Q: The target is a DUF7344 domain-containing protein from Haloplanus: MDAVFGVLSDARRRRTIRILQTREGSISVPALAETLAAREPGDPDPDRLVVSLQHVHLPKLETTGIVEYTSDRSGVQYGGGPLVERLLEQV

The starting binder is a nanobody, numbered sequentially along its chain: QVQLVETGGGLVQPGGSLRLSCTASGFTYKIEFSTWYRQAPGKQRELVAVIVYEDGRTNYTDSVRGRFTISRDNTKNMVYLQMNSLKPEDTAVYYCNVGTTSSWGQGTQVTVSS

The predicted pose of the binder on its target:
């Protein structure tokens, strides 16, 4: 509970989850970064968002089971369950 | 706008050590992480090290793991790269960066000459 709540407190992680929930199948990390850059204020650099996702956000999301990497680790997909969905409704 | 200043480079013999420093200013947002990159002549800029601010986690490219240490000083808004056991292949211009900004500093030259 506390680990999942902490992971969901970050706006970029919530944006990432919402993007992944609406897709069929996985998305590459570069493509996810492009989608985030288009939706975030401040016009962040997509190449720098790849670093942010790979080192800051995706590890936390994977550890808590909210996202899953593909077998070759080139892409990610939503892997969350009912608790994650309930917590996202509160934000 | 974000300004990045790298210092601490120089000429050193193989096996030597250097400590690079990075000062970042001009940002108005929360910084999630900082990075060091390097660019050798004729090559693309490569990621060397990452430090994640929230939990202090670090990561390194394989060629420097165990020899380089990224760290930061919260009280001085500074990021460091301690480089030990330097090798000729570490010769490059080193750049720091903070968060997701596309701004770059001038870098600092590190030369390891046998």
């Amino acid at each position: 509970m506390d680990a999942v709540f902490g992971v969901l407190s970050d706006a970029r992680r919530r944006r990432t989850i919402r993007i992944l929930q609406t897709r069929e199948g996985s998305i590459s990390v570069p493509a996810l970064a492009e989608t985030l850059a288009a939706r975030e204020p401040g016009d962040p650099d997509p190449d720098r968002l790849v670093v942010s996702l790979q080192h800051v956000h995706l590890p936390k999301l994977e550890t808590t089971g909210i996202v899953e990497y593909t077998s070759d680790r080139s892409g990610v997909q939503y892997g969350g369950g009912p608790l994650v969905e309930r917590l996202l409704e509160q934000v | 706008q974000v300004q990045l200043v790298e210092t601490g480079g120089g000429l050193v013999q193989p096996g030597g050590s250097l400590r690079l420093s990075c000062t970042a200013s001009g940002f108005t947002y929360k910084i999630e992480f900082s990075t060091w990159y390097r660019q050798a002549p004729g090559k693309q800029r490569e990621l060397v090290a990452v430090i994640v601010y929230e939990d202090g986690r670090t990561n390194y490219t394989d060629s420097v793991r165990g020899r380089f240490t990224i760290s930061r000083d919260n009280t001085k808004n500074m990021v460091y790269l301690q480089m030990n056991s330097l090798k000729p292949e570490d010769t490059a211009v080193y750049y720091c960066n903070v968060g997701t900004t596309s701004s770059w500093g001038q870098g600092t030259q590190v030369t390891v000459s046998s």

A: All structures and outcomes here are computed predictions about the interface, not measurements.

Q: Is the V50A+G99E variant predicted to be a stronger binder than the starting design?

A: No, weaker. Originally, the binder's V50 in CDR2 rests against target H55, and the backbone of G99 in CDR3 hydrogen-bonds to target R48. Alanine offers less packing surface, and glutamate may crowd a spot suited to glycine. The variant has no reliable pose, so neither explanation can be checked.

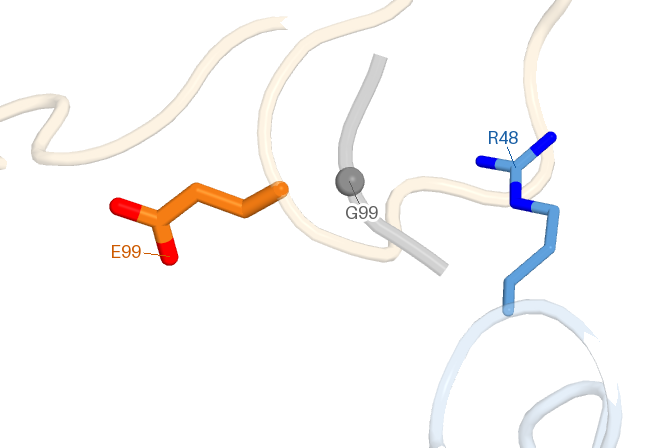
G99E near target R48, with the old residue in gray, the new one in orange and target residues in blue. Here and below, any dashes link polar atoms that lie close in one sampled model; the discussion ignores those that don't recur across predictions.

Q: Does E32D+T100D undermine what the starting design does well?

A: Yes, predicted binding suffers. The binder's E32 in CDR1 forms a salt bridge with target R12 and hydrogen bonds to S52 and H57. Its T100 in CDR3 packs against target R48 and L49 and pairs backbones with D45. With the variant's placement uncertain, neither edit can be singled out.

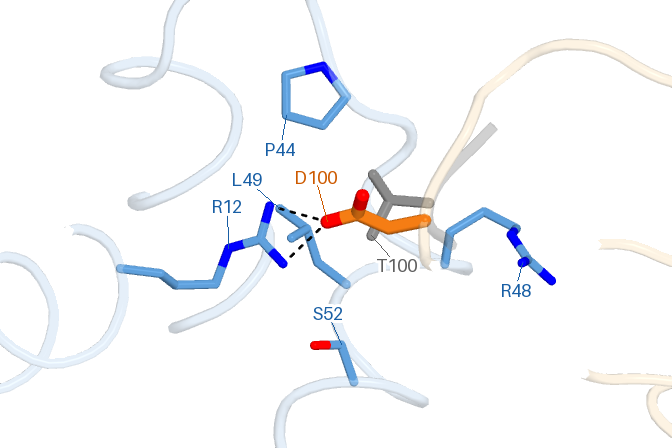
T100D with target R12, P44, R48, L49 and S52.

Q: Is predicted binding preserved, improved or reduced following D55P+G99D?

A: Reduced, with no dependable pose. Proline removes the charge that lets the binder's D55 in CDR2 pair with target K60. Aspartate at 99 could in principle attract target R48, but it also sacrifices glycine's backbone freedom.

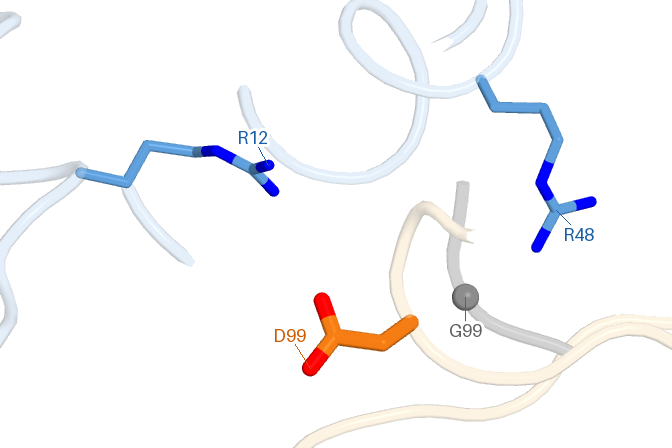
G99D with target R12 and R48.

Q: I'm tempted to drop E54Y+G99Q. Would that mean missing a better binder?

A: No, drop it; predicted binding declines. The binder's E54 in CDR2 forms salt bridges with target R13 and K60, which neutral tyrosine cannot do. Glutamine again replaces the glycine beside target R48, though the new contacts remain unresolved.

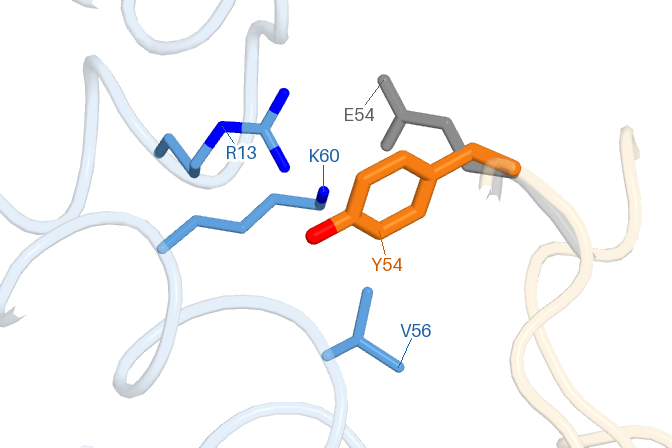
E54Y overlaid on the earlier design's pose, with target R13, V56 and K60.

Q: Would the nanobody bind better or worse after E32H+T101W?

A: Worse, according to the prediction, and its position is unclear. Histidine gives up the negative charge facing target R12. The binder's T101 in CDR3 only grazes target R48, and there is no evidence that bulky tryptophan finds a useful surface there.

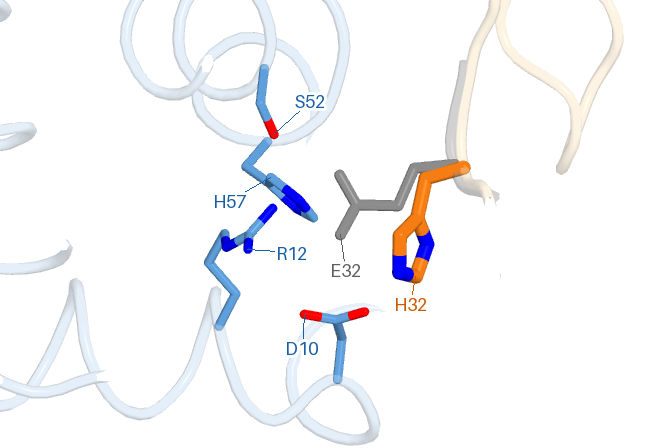
E32H overlaid on the earlier design's pose, with target D10, R12, S52 and H57.

Q: Is N59M+T100V expected to bind more strongly than the starting design?

A: No, more weakly. The binder's N59 in CDR2 lies against target H55, and methionine is longer and less polar. Valine keeps the branched shape of T100 but lacks its hydroxyl. Polar groups may matter at either site, although no trustworthy pose shows this.

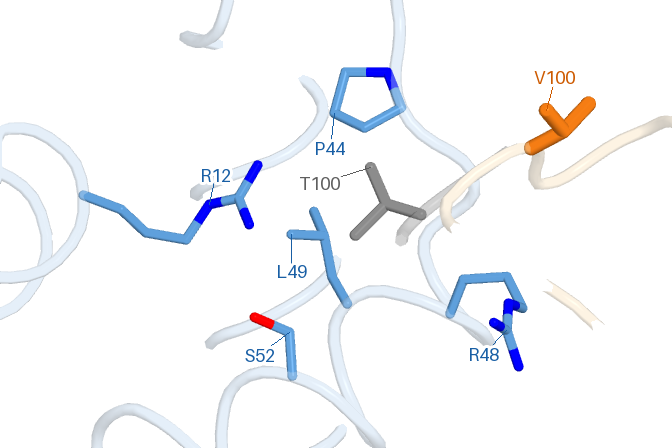
T100V overlaid on the earlier design's pose, with target R12, P44, R48, L49 and S52.

Q: Does E54W alone undermine predicted binding?

A: Yes, it does, and the complex is no longer modelled with confidence. Tryptophan cannot replace the salt bridges to target R13 and K60. Together with the tyrosine variant, this suggests that the basic patch prefers an acid to a large aromatic ring.

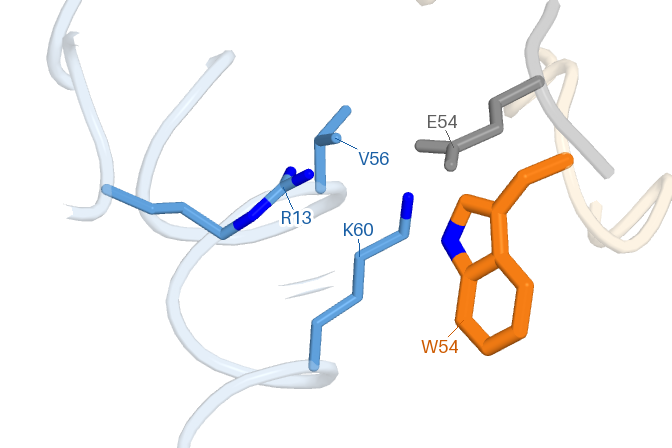
E54W with target R13, V56 and K60.

Q: Is predicted binding preserved, improved or reduced following E32D alone?

A: Improved, so it becomes the current lead. The shorter acid loses its bonds to target R12, S52 and H57 and stays near the like-charged D10, while the binder's R57 gains a hydrogen bond to the backbone of target V56. These contacts don't readily explain the gain. The result does point to T100D as the liability in round 2.

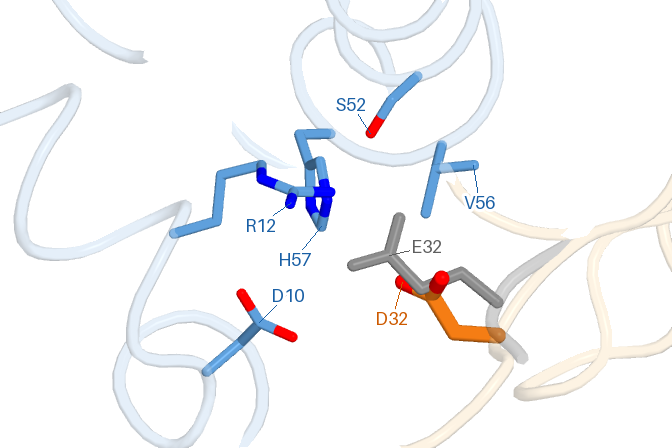
E32D with target D10, R12, S52, V56 and H57.

Q: Would dropping N97Y+G99P mean missing a better binder?

A: No, predicted binding falls sharply, and no convincing pose emerges. The binder's N97 and G99 in CDR3 both meet target R48 in the current lead. Tyrosine adds bulk and proline restricts the backbone, so either could disturb the fit around that arginine.

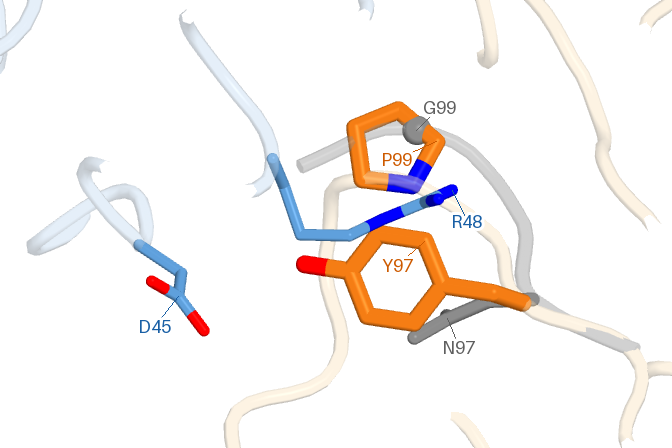
N97Y+G99P overlaid on the earlier design's pose, with target D45 and R48.

Q: Would the nanobody bind better or worse after D32E+T100E?

A: Worse, the model suggests. The restored E32 still sits near target D10. The binder's E100 reaches target R12 and S52, but gives up threonine's packing on R48 and L49 and its backbone bond with D45. Binder F33 also loses target R48, binder V52 loses target V56, and binder D55 loses target K60. One new salt bridge seems a poor trade for all that.

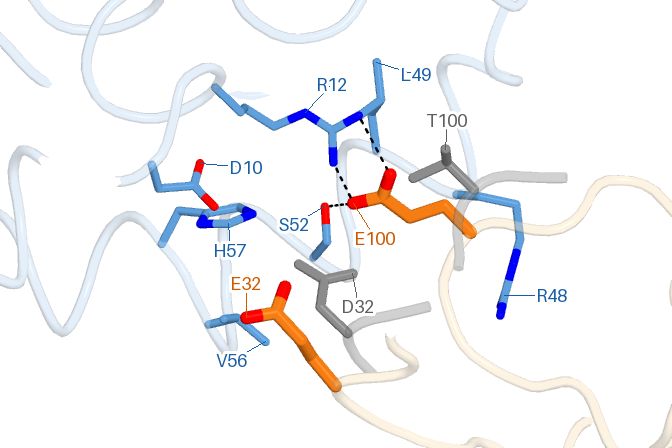
D32E+T100E with target D10, R12, R48, L49, S52, V56 and H57.

Q: Is F33L+S102K predicted to be a stronger binder than the current lead?

A: Yes, much stronger, and it takes over as the current lead. In CDR1, leucine keeps phenylalanine's packing on target V51, S52 and V56, though not R48. In CDR3, serine touches only target D45, whereas lysine lies along D43, P44 and D45 and forms a salt bridge with D43. A long, positive side chain plausibly suits this acidic loop.

The binder's D32 also engages target R12, S52 and H57 and leaves D10 behind. Hydrogen bonds from binder T35 to target R48 and binder R57 to target V56 are lost. This round cannot divide the credit between the edits.

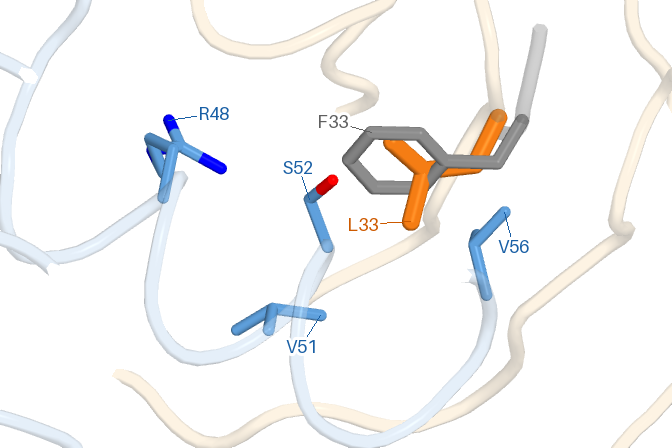
F33L with target R48, V51, S52 and V56.

Q: Does K102I undermine what the current lead does well?

A: Yes, predicted binding drops steeply. Isoleucine touches only target D45, losing the packing on D43 and P44 along with the salt bridge. As this is a single edit, it is good evidence that lysine's reach, charge or both matter here.

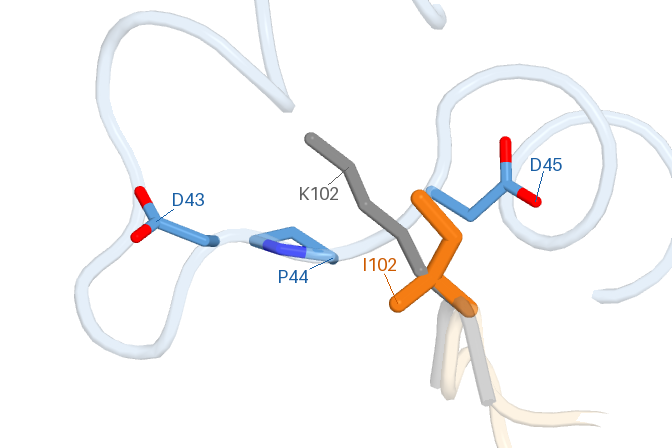
K102I with target D43, P44 and D45.

Q: Is predicted binding preserved, improved or reduced following V50L+G99W?

A: Greatly reduced, with no settled pose. Leucine enlarges the binder residue against target H55, and tryptophan replaces a glycine that now just brushes target R48. Every replacement of G99 so far accompanies a decline, hinting at limited room, but each comes with a second edit.

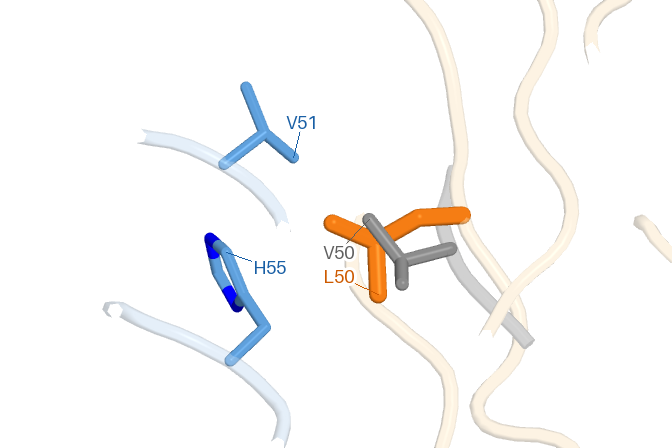
V50L with target V51 and H55.

Q: If I set aside R57H+K102Y, am I missing a better binder?

A: No, predicted binding declines. The binder's R57 in CDR2 hydrogen-bonds to the backbone of target H55, while the shorter histidine makes no lasting contact. Tyrosine at 102 packs against target D43 and D45 but loses P44 and the salt bridge. Either loss could contribute.

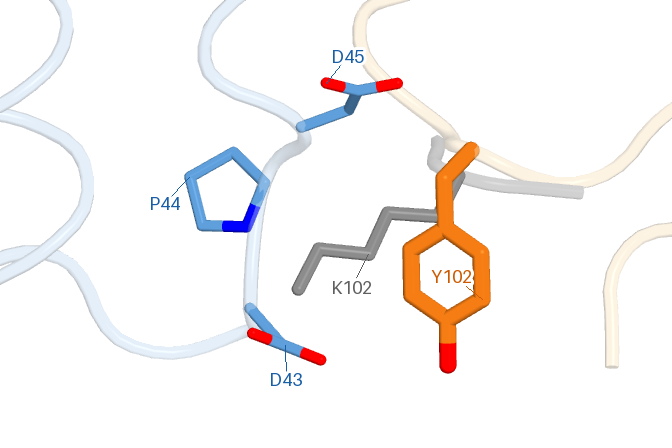
K102Y with target D43, P44 and D45.

Q: Would the nanobody bind better or worse after D32E+T100D?

A: Worse, as modelled. The binder's E32 keeps the bonds to target R12, S52 and H57, but loses V56 and comes close to the negative D10. Its D100 turns threonine's hydrogen bond with target R12 into a salt bridge and keeps L49 and the D45 backbone bond, while trading R48 for P44.

Elsewhere, binder V50 gains target V51, but binder L33 loses target V56 and binder E54 loses target R13. Again, an extra acid facing R12 appears not to repay the disruption.

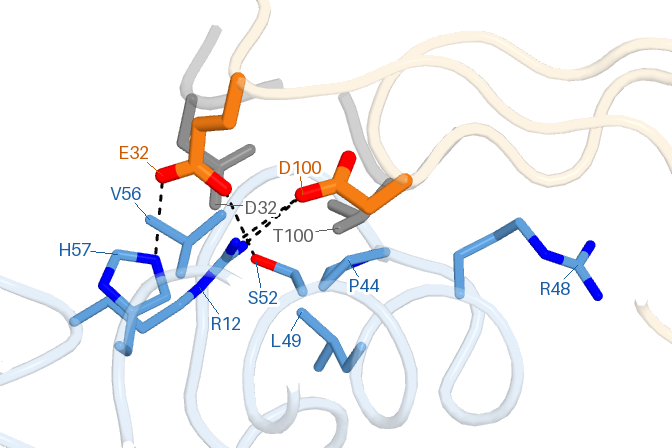
D32E+T100D with target R12, P44, R48, L49, S52, V56 and H57.

Q: Is V52N+G56D expected to bind more strongly than the current lead?

A: Yes, and it becomes the current lead. In CDR2, the binder's V52 packs against target H55 and V56. Asparagine keeps the V56 contact and hydrogen-bonds to the H55 backbone, which valine's side chain cannot do. Binder position 56 has no persistent target contact as glycine or aspartate. The binder's E54 gains packing on target V56, though it also nears D10. The new hydrogen bond is a plausible cause, but an indirect effect of G56D remains possible.

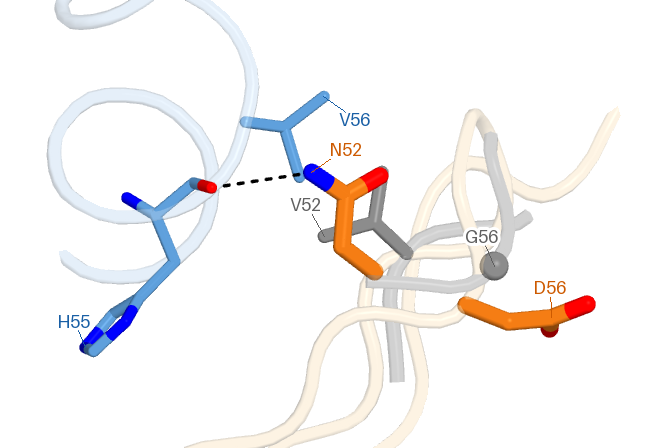
V52N+G56D with target H55 and V56.

Q: Does K102R undermine what the current lead does well?

A: No, it keeps pace in the prediction, and the lead retains lysine. Arginine preserves the packing on target D43, P44 and D45 and the D43 salt bridge. It adds hydrogen bonds to the backbones of D43 and P44 without a clear benefit, suggesting that either long, positive side chain serves.

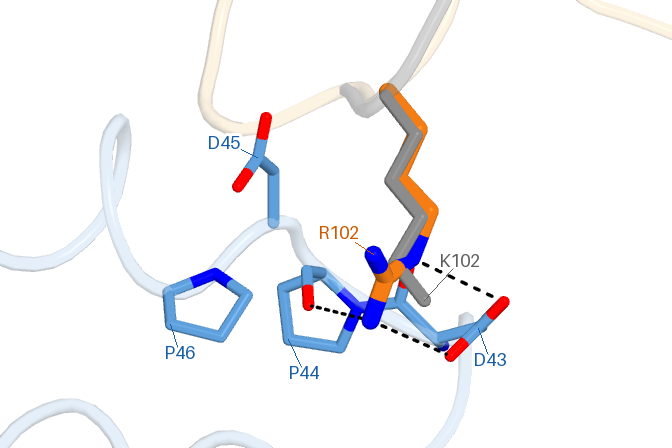
K102R with target D43, P44, D45 and P46.

Q: Which design is best overall?

A: The one from round 16, carrying E32D+F33L+V52N+G56D+S102K. It has a confidently modelled interface and is predicted to bind far better than the starting design.

Its sequence is: QVQLVETGGGLVQPGGSLRLSCTASGFTYKIDLSTWYRQAPGKQRELVAVINYEDDRTNYTDSVRGRFTISRDNTKNMVYLQMNSLKPEDTAVYYCNVGTTKSWGQGTQVTVSS

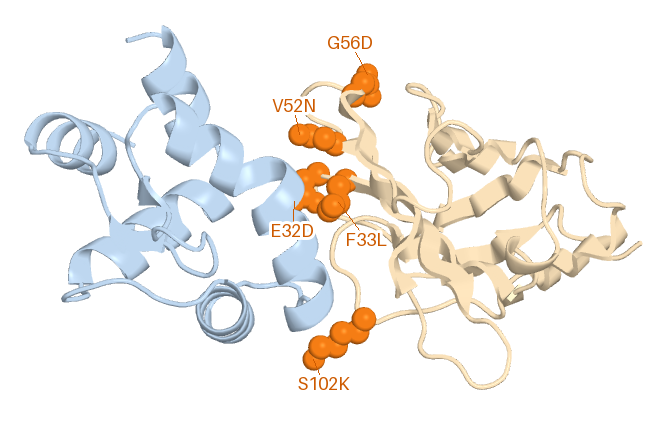
The final complex, with the target in pale blue, the binder in pale orange and the changed side chains as orange spheres.

Q: What does this target want from a binder?

A: The predictions favor well-placed charges around compact packing. On the binder, that means lysine or arginine at 102 for the target's D43–D45 loop, aspartate at 32 for target R12, S52 and H57, and glutamate at 54 for target R13 and K60.

In the best design, binder L33 covers target V51, S52 and V56, while binder V50, N52 and N59 gather around target H55, with N52 bonding to its backbone. Binder Y37, N97, T100 and W104 surround target R48, and T100 also links to target R12, D45 and L49.

The predictions argue against uncharged residues at 102 and large aromatics at 54. They also discourage acids at 100 and replacing G99, although that evidence comes from paired edits. A new salt bridge looks worthwhile only when the surrounding fit largely survives.